# Side-chain changes in an antibody Fv against an ADF-H domain

The starting design was an antibody Fv modelled against a bilaterian ADF-H domain-containing protein, lying across a highly charged patch of strands, helices and loops.

Target sequence: MALNVKVCEIDPDLKKKLKEFRFRKSHNNAAVIMKIDRAKQLVHLDEILEDINVDQLRESLPDHQPRFVVYSYKLDHDDGRISYPLCFIFITPPDCKPELQMMYAGTKLSLVKEADLTKVFEIRLLEELTEEWLHEKLGKR

Starting design: VH: QVQLVQSGAEVKKPGASVKVSCKAFGYTFTKRRIHWVRQAPGQGLEWVGWISPKSGRTNYAQKFQGRVTMTRDTSISTAYMELSRLRSDDTAVYYCARAASSYTILEIWGQGTMVTVSS VL: DIQMTQSPSSVSASVGDRVTIACRASESIFDSLNWYQQRPGKAPQLLIYAANYLQSGVPSRFSGSGSGTDFTLTINSLQPEDFATYYCQQSRGRRGTFGGGTKLEIK

Folding the sequences together gives this model.
Amino acid sequence: MALNVKVCEIDPDLKKKLKEFRFRKSHNNAAVIMKIDRAKQLVHLDEILEDINVDQLRESLPDHQPRFVVYSYKLDHDDGRISYPLCFIFITPPDCKPELQMMYAGTKLSLVKEADLTKVFEIRLLEELTEEWLHEKLGKR
Amino acid sequence: QVQLVQSGAEVKKPGASVKVSCKAFGYTFTKRRIHWVRQAPGQGLEWVGWISPKSGRTNYAQKFQGRVTMTRDTSISTAYMELSRLRSDDTAVYYCARAASSYTILEIWGQGTMVTVSS
Amino acid sequence: DIQMTQSPSSVSASVGDRVTIACRASESIFDSLNWYQQRPGKAPQLLIYAANYLQSGVPSRFSGSGSGTDFTLTINSLQPEDFATYYCQQSRGRRGTFGGGTKLEIK
């Protein structure tokens, strides 16, 4: 029996934007929000948000639909050093439609590979996306 | 239950300003953006803009930039829309609506406020 | 800004009929398209979001389809309460643009 996981293609424009985002020179909090077009089985750019803190990012995400996010977070370390870790965040609300859940879950690995990122996090409830949570995941002291 | 209740009808002269209120009930007011949409008599829906009650940030349709101001008072869970330099073609029903998220998916609507601009 | 063109502007139909309403965007909005119903003298109500998801409490006789630039709303087996005006609206980004509306009248 074949696996019923649906893997969406990645929009070429999104691939270009992810590459540009990964190698950007800007030093700010910024996010790439991505979503799946079910009819085309295509993951595409939803929006790039500049100068956006964790609370504003949370406000920019839907409650009842999954999303992929690449977030550049300005992390102030206790020793005064500043870094800009890139985080891949997969939001998977439990109350979204099963077909949509399967398309996102099946596409996650290829999208993480395309983004070439190692900090990969999953959350199920949007309210989990807080600055405290992110500091914990990034190991801030 | 979740609802939005708007202020009563207004009659204004050209050149005046109007301020419409929208009071939220049954949910945490700061969690969702409030949008404003107007409808001239016999016409379609026209998006005016939104406000984030948490931050006070706004986004206005270009047509209204410079004439519209959206504010809120979080202590009484109320959003406001003020439209200045009124003209007769501003005569419309003005709705407030709560978005489901940051996207313009307007799931809860107020009852509407009729604003009549006449000379 | 993205323009939304809705057709027809009005349609006459009888109870039990099947009706389709078209909406076209001036550029691709993928599946970011919502449908609203407005009964006479009432505020609009959300029917469908993200092209084809029914809002809670909306009867299954309503359905949406399409992606990219061309979308349809279908009402199967019209009921008396379905005679209203219908609006499409793009939700791509943090702004909104409505179609001109389609008035569904009883024949």

Numbering is sequential along each chain. Binder residues are marked VH or VL, and unmarked residues belong to the target. All structures were generated computationally, and effects on binding were predicted from those models rather than measured.

CDR-H3 lay against Ser60 and Pro62 and reached Asp46 and Arg67. The VL loops covered Lys35, Asp37, Arg38, His44 and Glu47. Like charges sat close together in two places: VH Lys54 by Arg58, and VL Asp31 by Asp37. Each candidate was made from, and compared with, the best design so far, called the working design.

## VH Ser101→Tyr

VH Ser101, in CDR-H3, rested against Pro62. The tyrosine candidate ranked far lower and was dropped. It gave no reliable pose, though a ring may simply have been too large here.

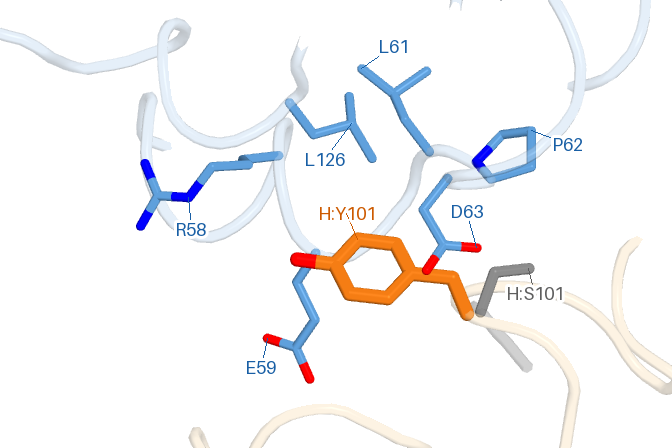
VH Ser101→Tyr near Leu61, Pro62 and Asp63, with the old side chain gray, the new one orange and target residues blue. The close-ups each come from a single predicted structure, whose polar contacts are dashed; some don't hold up in repeat predictions, and the text doesn't count them.

## VH Arg32→Lys / VL Phe30→Ser

VH Arg32 formed a salt bridge with Asp63, while VL Phe30 lay against Asp37 and His44. Changing both was predicted to be very damaging. The complex could not be modelled with confidence, and either lysine's shorter reach or the missing ring could have been responsible.

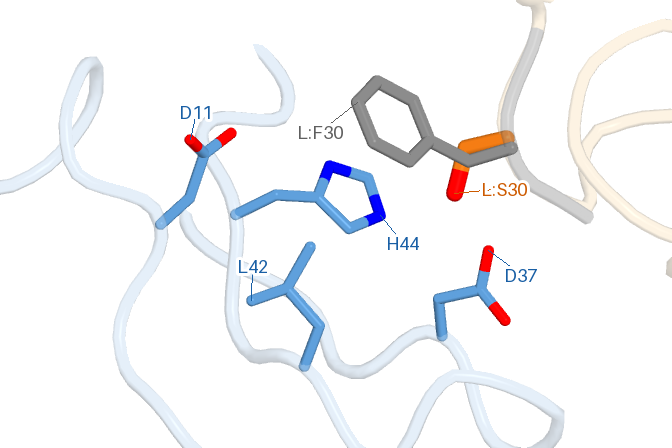
VL Phe30→Ser, overlaid on the earlier pose, near Asp37, Leu42 and His44.

## VL Arg94→Tyr

In CDR-L3, VL Arg94 lay along Glu47, paired with its charge and hydrogen-bonded to the Ser60 backbone. Tyrosine underperformed badly in silico. Its placement was uncertain, but losing a positive charge beside Glu47 was a plausible cost.

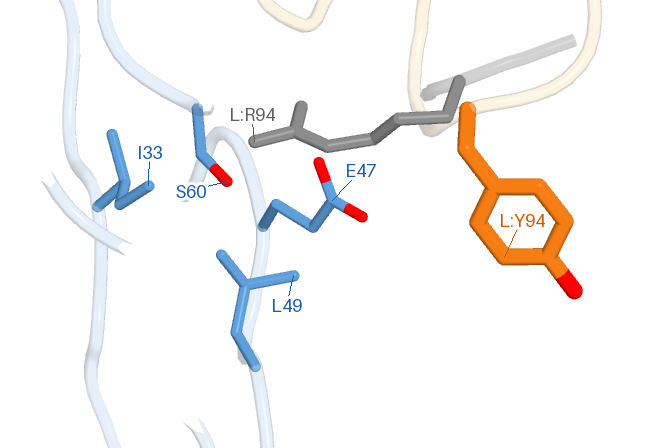
VL Arg94→Tyr near Glu47 and Ser60.

## VH Tyr103→Glu

VH Tyr103 sat against Asp46, Pro62 and Arg67, hydrogen-bonding to both charged residues. Glutamate ranked far higher and entered the working design. It formed salt bridges with Lys35 and Arg67 and a hydrogen bond with Gln65. Pairing with two basic residues probably outweighed the lost ring packing.

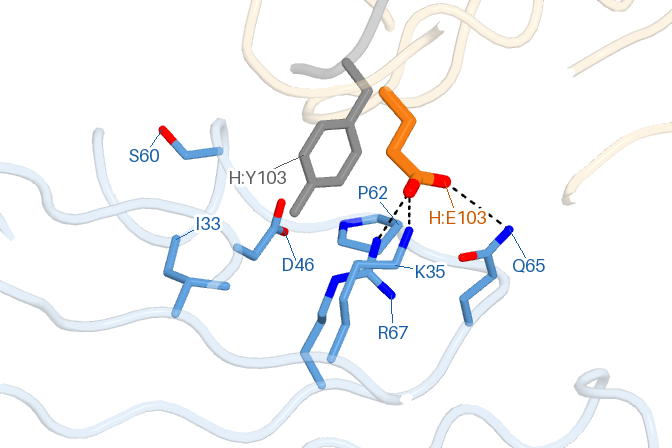
VH Tyr103→Glu among Lys35, Asp46, Gln65 and Arg67.

## VL Ala50→Glu / VL Tyr53→Lys

In CDR-L2, the VL Ala50 backbone hydrogen-bonded to Arg38, and VL Tyr53 leaned on Arg38 and Lys97. The pair was predicted to destabilize the complex severely and was discarded. The glutamate bonded to Gln65, but the lysine put positive charge beside Arg38, and hydrogen bonds to Lys35, Arg38 and Leu45 disappeared. Repulsion may have contributed, although neither change was tried alone.

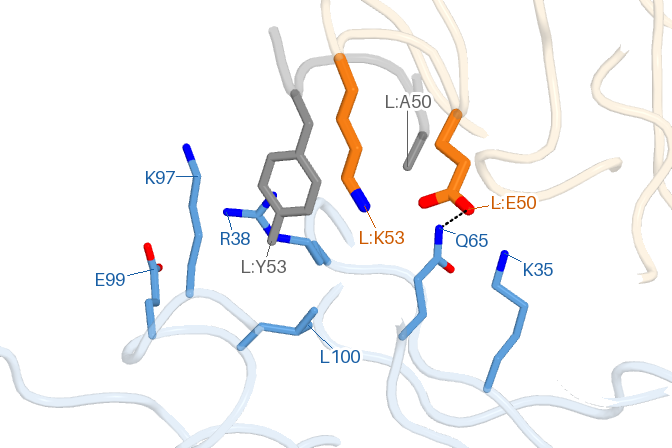
VL Ala50→Glu / VL Tyr53→Lys near Arg38, Gln65 and Lys97.

## VH Glu103→Phe

VH Glu103 engaged Lys35, Arg67 and Gln65. Phenylalanine ranked far lower, so glutamate stayed. The ring settled against Ser60 and Leu61 instead, and a few contacts gained elsewhere did not compensate. The site apparently favored a polar tip, which both glutamate and tyrosine offered.

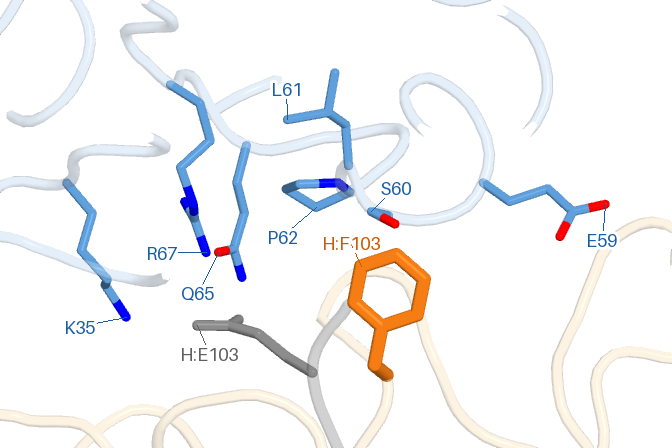
VH Glu103→Phe near Lys35, Ser60, Leu61 and Arg67.

## VH Ser102→Leu / VL Asn52→Gln

VH Ser102 touched Ser60 and Leu61 and bonded to the Ser60 backbone, while VL Asn52 hydrogen-bonded to Arg38. This candidate underperformed heavily in silico. With no dependable pose, it was only a guess that longer side chains upset these close polar contacts.

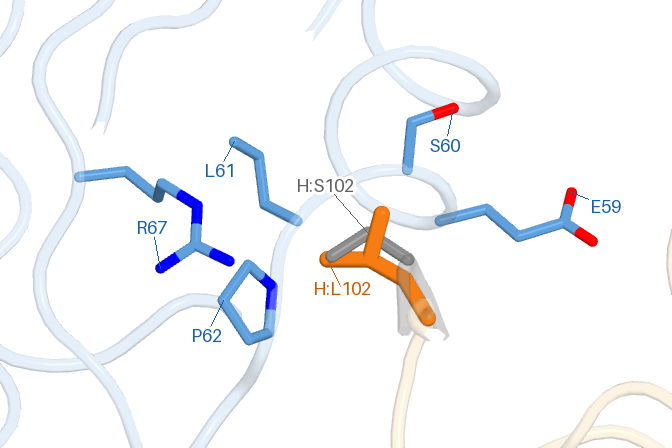
VH Ser102→Leu near Ser60, Leu61 and Pro62.

## VH Ser101→Thr / VL Tyr49→Phe

VH Ser101 now hydrogen-bonded to the Leu61 backbone, and the framework residue VL Tyr49 grazed Gln65 and Lys97. Together the changes were predicted to be highly damaging. No trustworthy pose emerged to show whether the added methyl or the missing hydroxyl mattered more.

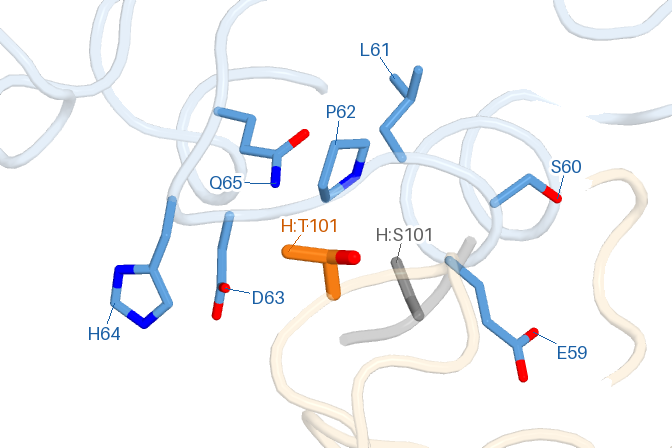
VH Ser101→Thr, overlaid on the earlier pose, near Leu61 and Pro62.

## VH Ser102→Thr

VH Ser102 still held the Ser60 backbone and touched Ser60 and Leu61. Threonine outperformed it in silico and was carried forward. It kept the packing but lost the hydrogen bond, and VL Ser32 lost its bond to Lys35. The contacts did not explain the gain, though the branched side chain may have steadied the loop.

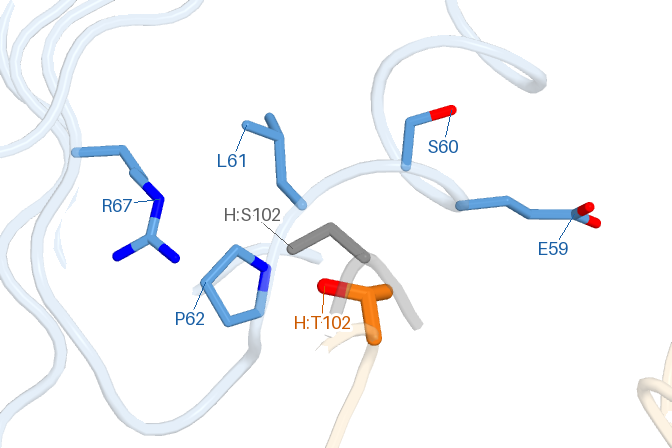
VH Ser102→Thr beside Ser60 and Leu61.

## VH Ser52→Gln / VL Tyr53→Trp

VH Ser52, in CDR-H2, had no consistent target contact. VL Tyr53 lay against Arg38 and Lys97, hydrogen-bonding to the arginine. The pair was predicted to be advantageous, and both changes were kept. Glutamine reached Glu59, while tryptophan gave up the hydrogen bond but extended its packing to Leu100. Added contact at either site could have helped.

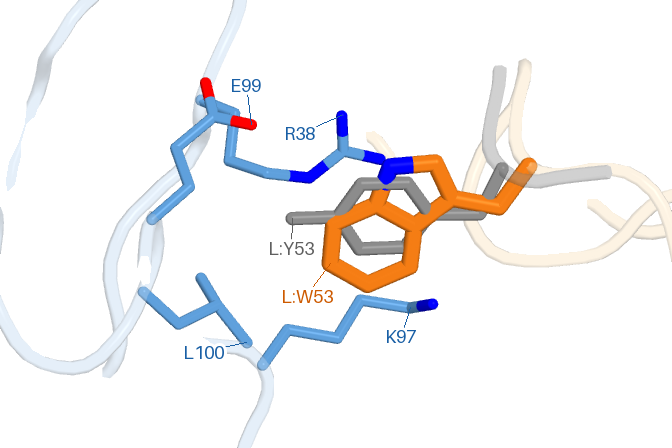
VL Tyr53→Trp near Arg38, Lys97 and Leu100.

## VH Ser101→Pro / VL Phe30→Trp

VH Ser101 rested on Pro62, and VL Phe30 covered Asp37, Leu42 and His44. The candidate ranked far below the working design. Its binding geometry was unresolved; proline may have distorted CDR-H3, or tryptophan may have crowded the target's strands.

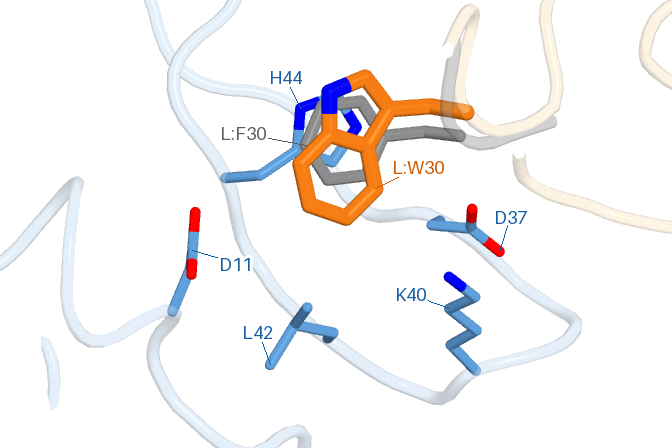
VL Phe30→Trp near Asp37, Leu42 and His44.

## VL Trp53→Tyr / VL Arg94→Ile

VL Trp53 contacted Arg38, Lys97 and Leu100, and VL Arg94 formed a salt bridge with Glu47. Strong destabilization was predicted, so neither change was kept. Tyrosine regained its bond to Arg38 but lost Leu100, while isoleucine only brushed Glu47. The missing salt bridge was a likely contributor, since replacing VL Arg94 alone had also fared poorly.

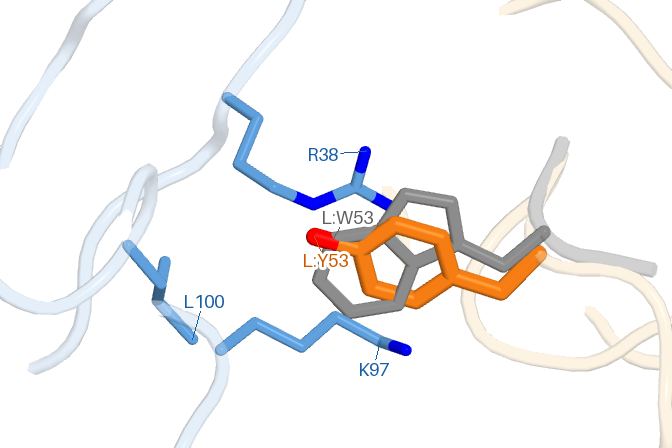
VL Trp53→Tyr near Arg38, Lys97 and Leu100.

## VH Gln52→Lys

VH Gln52 lay against Glu59. Lysine ranked far lower and was set aside. A positive charge might have been expected to suit that acidic neighbor, and there was no reliable pose to explain why it did not.

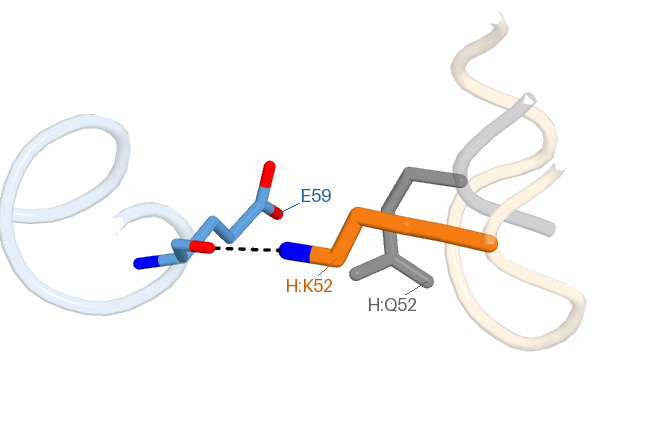
VH Gln52→Lys beside Glu59.

## VH Glu103→Tyr / VL Ser32→Asp

VH Glu103 bridged Lys35 and Arg67, while VL Ser32, in CDR-L1, scarcely reached Lys35. The combination was predicted to stabilize the complex and became the working design. Aspartate took over the Lys35 salt bridge, and tyrosine recovered its contacts with Asp46, Pro62 and Arg67. VH Thr102 also bonded to the Glu59 backbone and replaced VH Ser101 against Pro62.

Tyrosine had earlier ranked far below glutamate, so context mattered. Possibly the new acid beside Lys35 made glutamate dispensable, although other positions had also changed in the meantime.

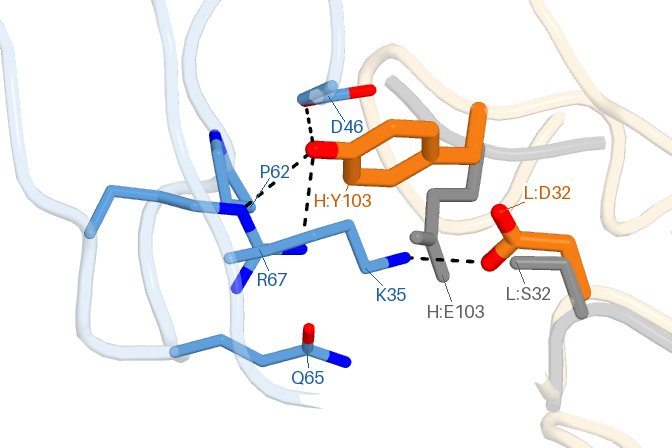
VH Glu103→Tyr / VL Ser32→Asp near Lys35, Asp46, Pro62 and Arg67.

## VL Asp32→Gly / VL Asn52→Arg

VL Asp32 paired with Lys35, and VL Asn52 hydrogen-bonded to Arg38. In silico, this candidate underperformed by a wide margin. It could not be placed confidently, but removing the acid and bringing a second arginine toward Arg38 were both plausible penalties.

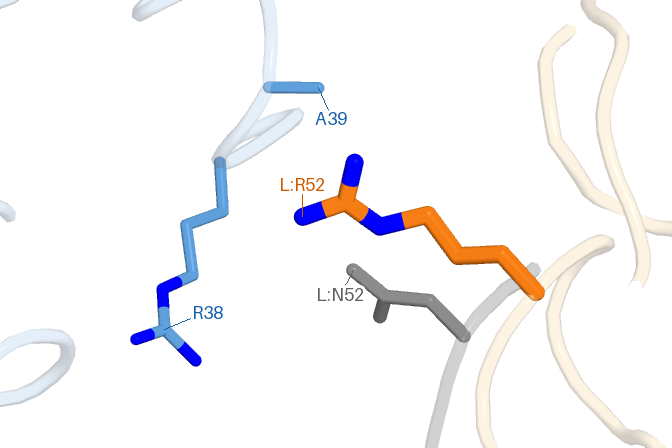
VL Asn52→Arg near Arg38 and Ala39.

## VL Tyr49→Arg

VL Tyr49 made only glancing contact with Lys97. Arginine was predicted to be very damaging and was rejected. It found no lasting partner on the target, although VL Arg92 gained a bond to His44. The contacts left the drop unexplained; the tyrosine may have supported neighboring loops.

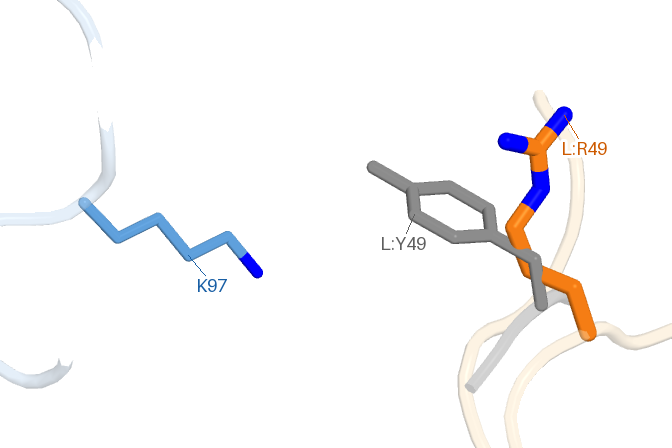
VL Tyr49→Arg near Lys97.

## The resulting design

The best design overall carried VH Ser52→Gln / VH Ser102→Thr / VL Ser32→Asp / VL Tyr53→Trp, with VH Tyr103 restored. It ranked far higher than the start, and its interface was predicted with confidence.

Final design: VH: QVQLVQSGAEVKKPGASVKVSCKAFGYTFTKRRIHWVRQAPGQGLEWVGWIQPKSGRTNYAQKFQGRVTMTRDTSISTAYMELSRLRSDDTAVYYCARAASTYTILEIWGQGTMVTVSS VL: DIQMTQSPSSVSASVGDRVTIACRASESIFDDLNWYQQRPGKAPQLLIYAANWLQSGVPSRFSGSGSGTDFTLTINSLQPEDFATYYCQQSRGRRGTFGGGTKLEIK

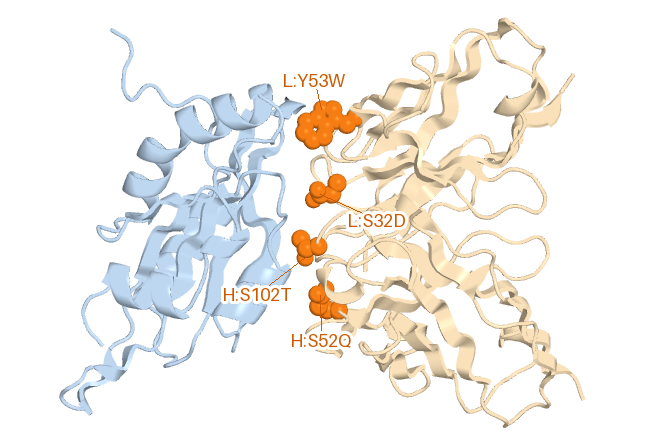
The final complex, with the target pale blue, the binder pale orange and side chains that differ from the start as orange spheres.

## What this target wanted from a binder

The predictions favored an acid facing Lys35, supplied by VL Asp32 or VH Glu103, and a polar-tipped side chain at VH 103 to engage Arg67. The best arrangement paired VL Asp32 with VH Tyr103. Arginines met the target's acids: VL Arg94 at Asp46 and Glu47, VH Arg32 at Asp63, and VH Arg57 at Glu59.

Along Glu59 to Pro62, the models preferred small residues in CDR-H3, serine at VH 101 and threonine at VH 102, with neutral glutamine at VH 52. Aromatic packing came from VL Phe30 on the strands and VL Trp53 across Arg38, Lys97 and Leu100, while VL Asn52 hydrogen-bonded to Arg38.

Single changes argued against tyrosine at VH 101 or VL 94, phenylalanine at VH 103, lysine at VH 52 and arginine at VL 49. Positive charge beside Arg38 also looked unfavorable, though that evidence came only from paired changes.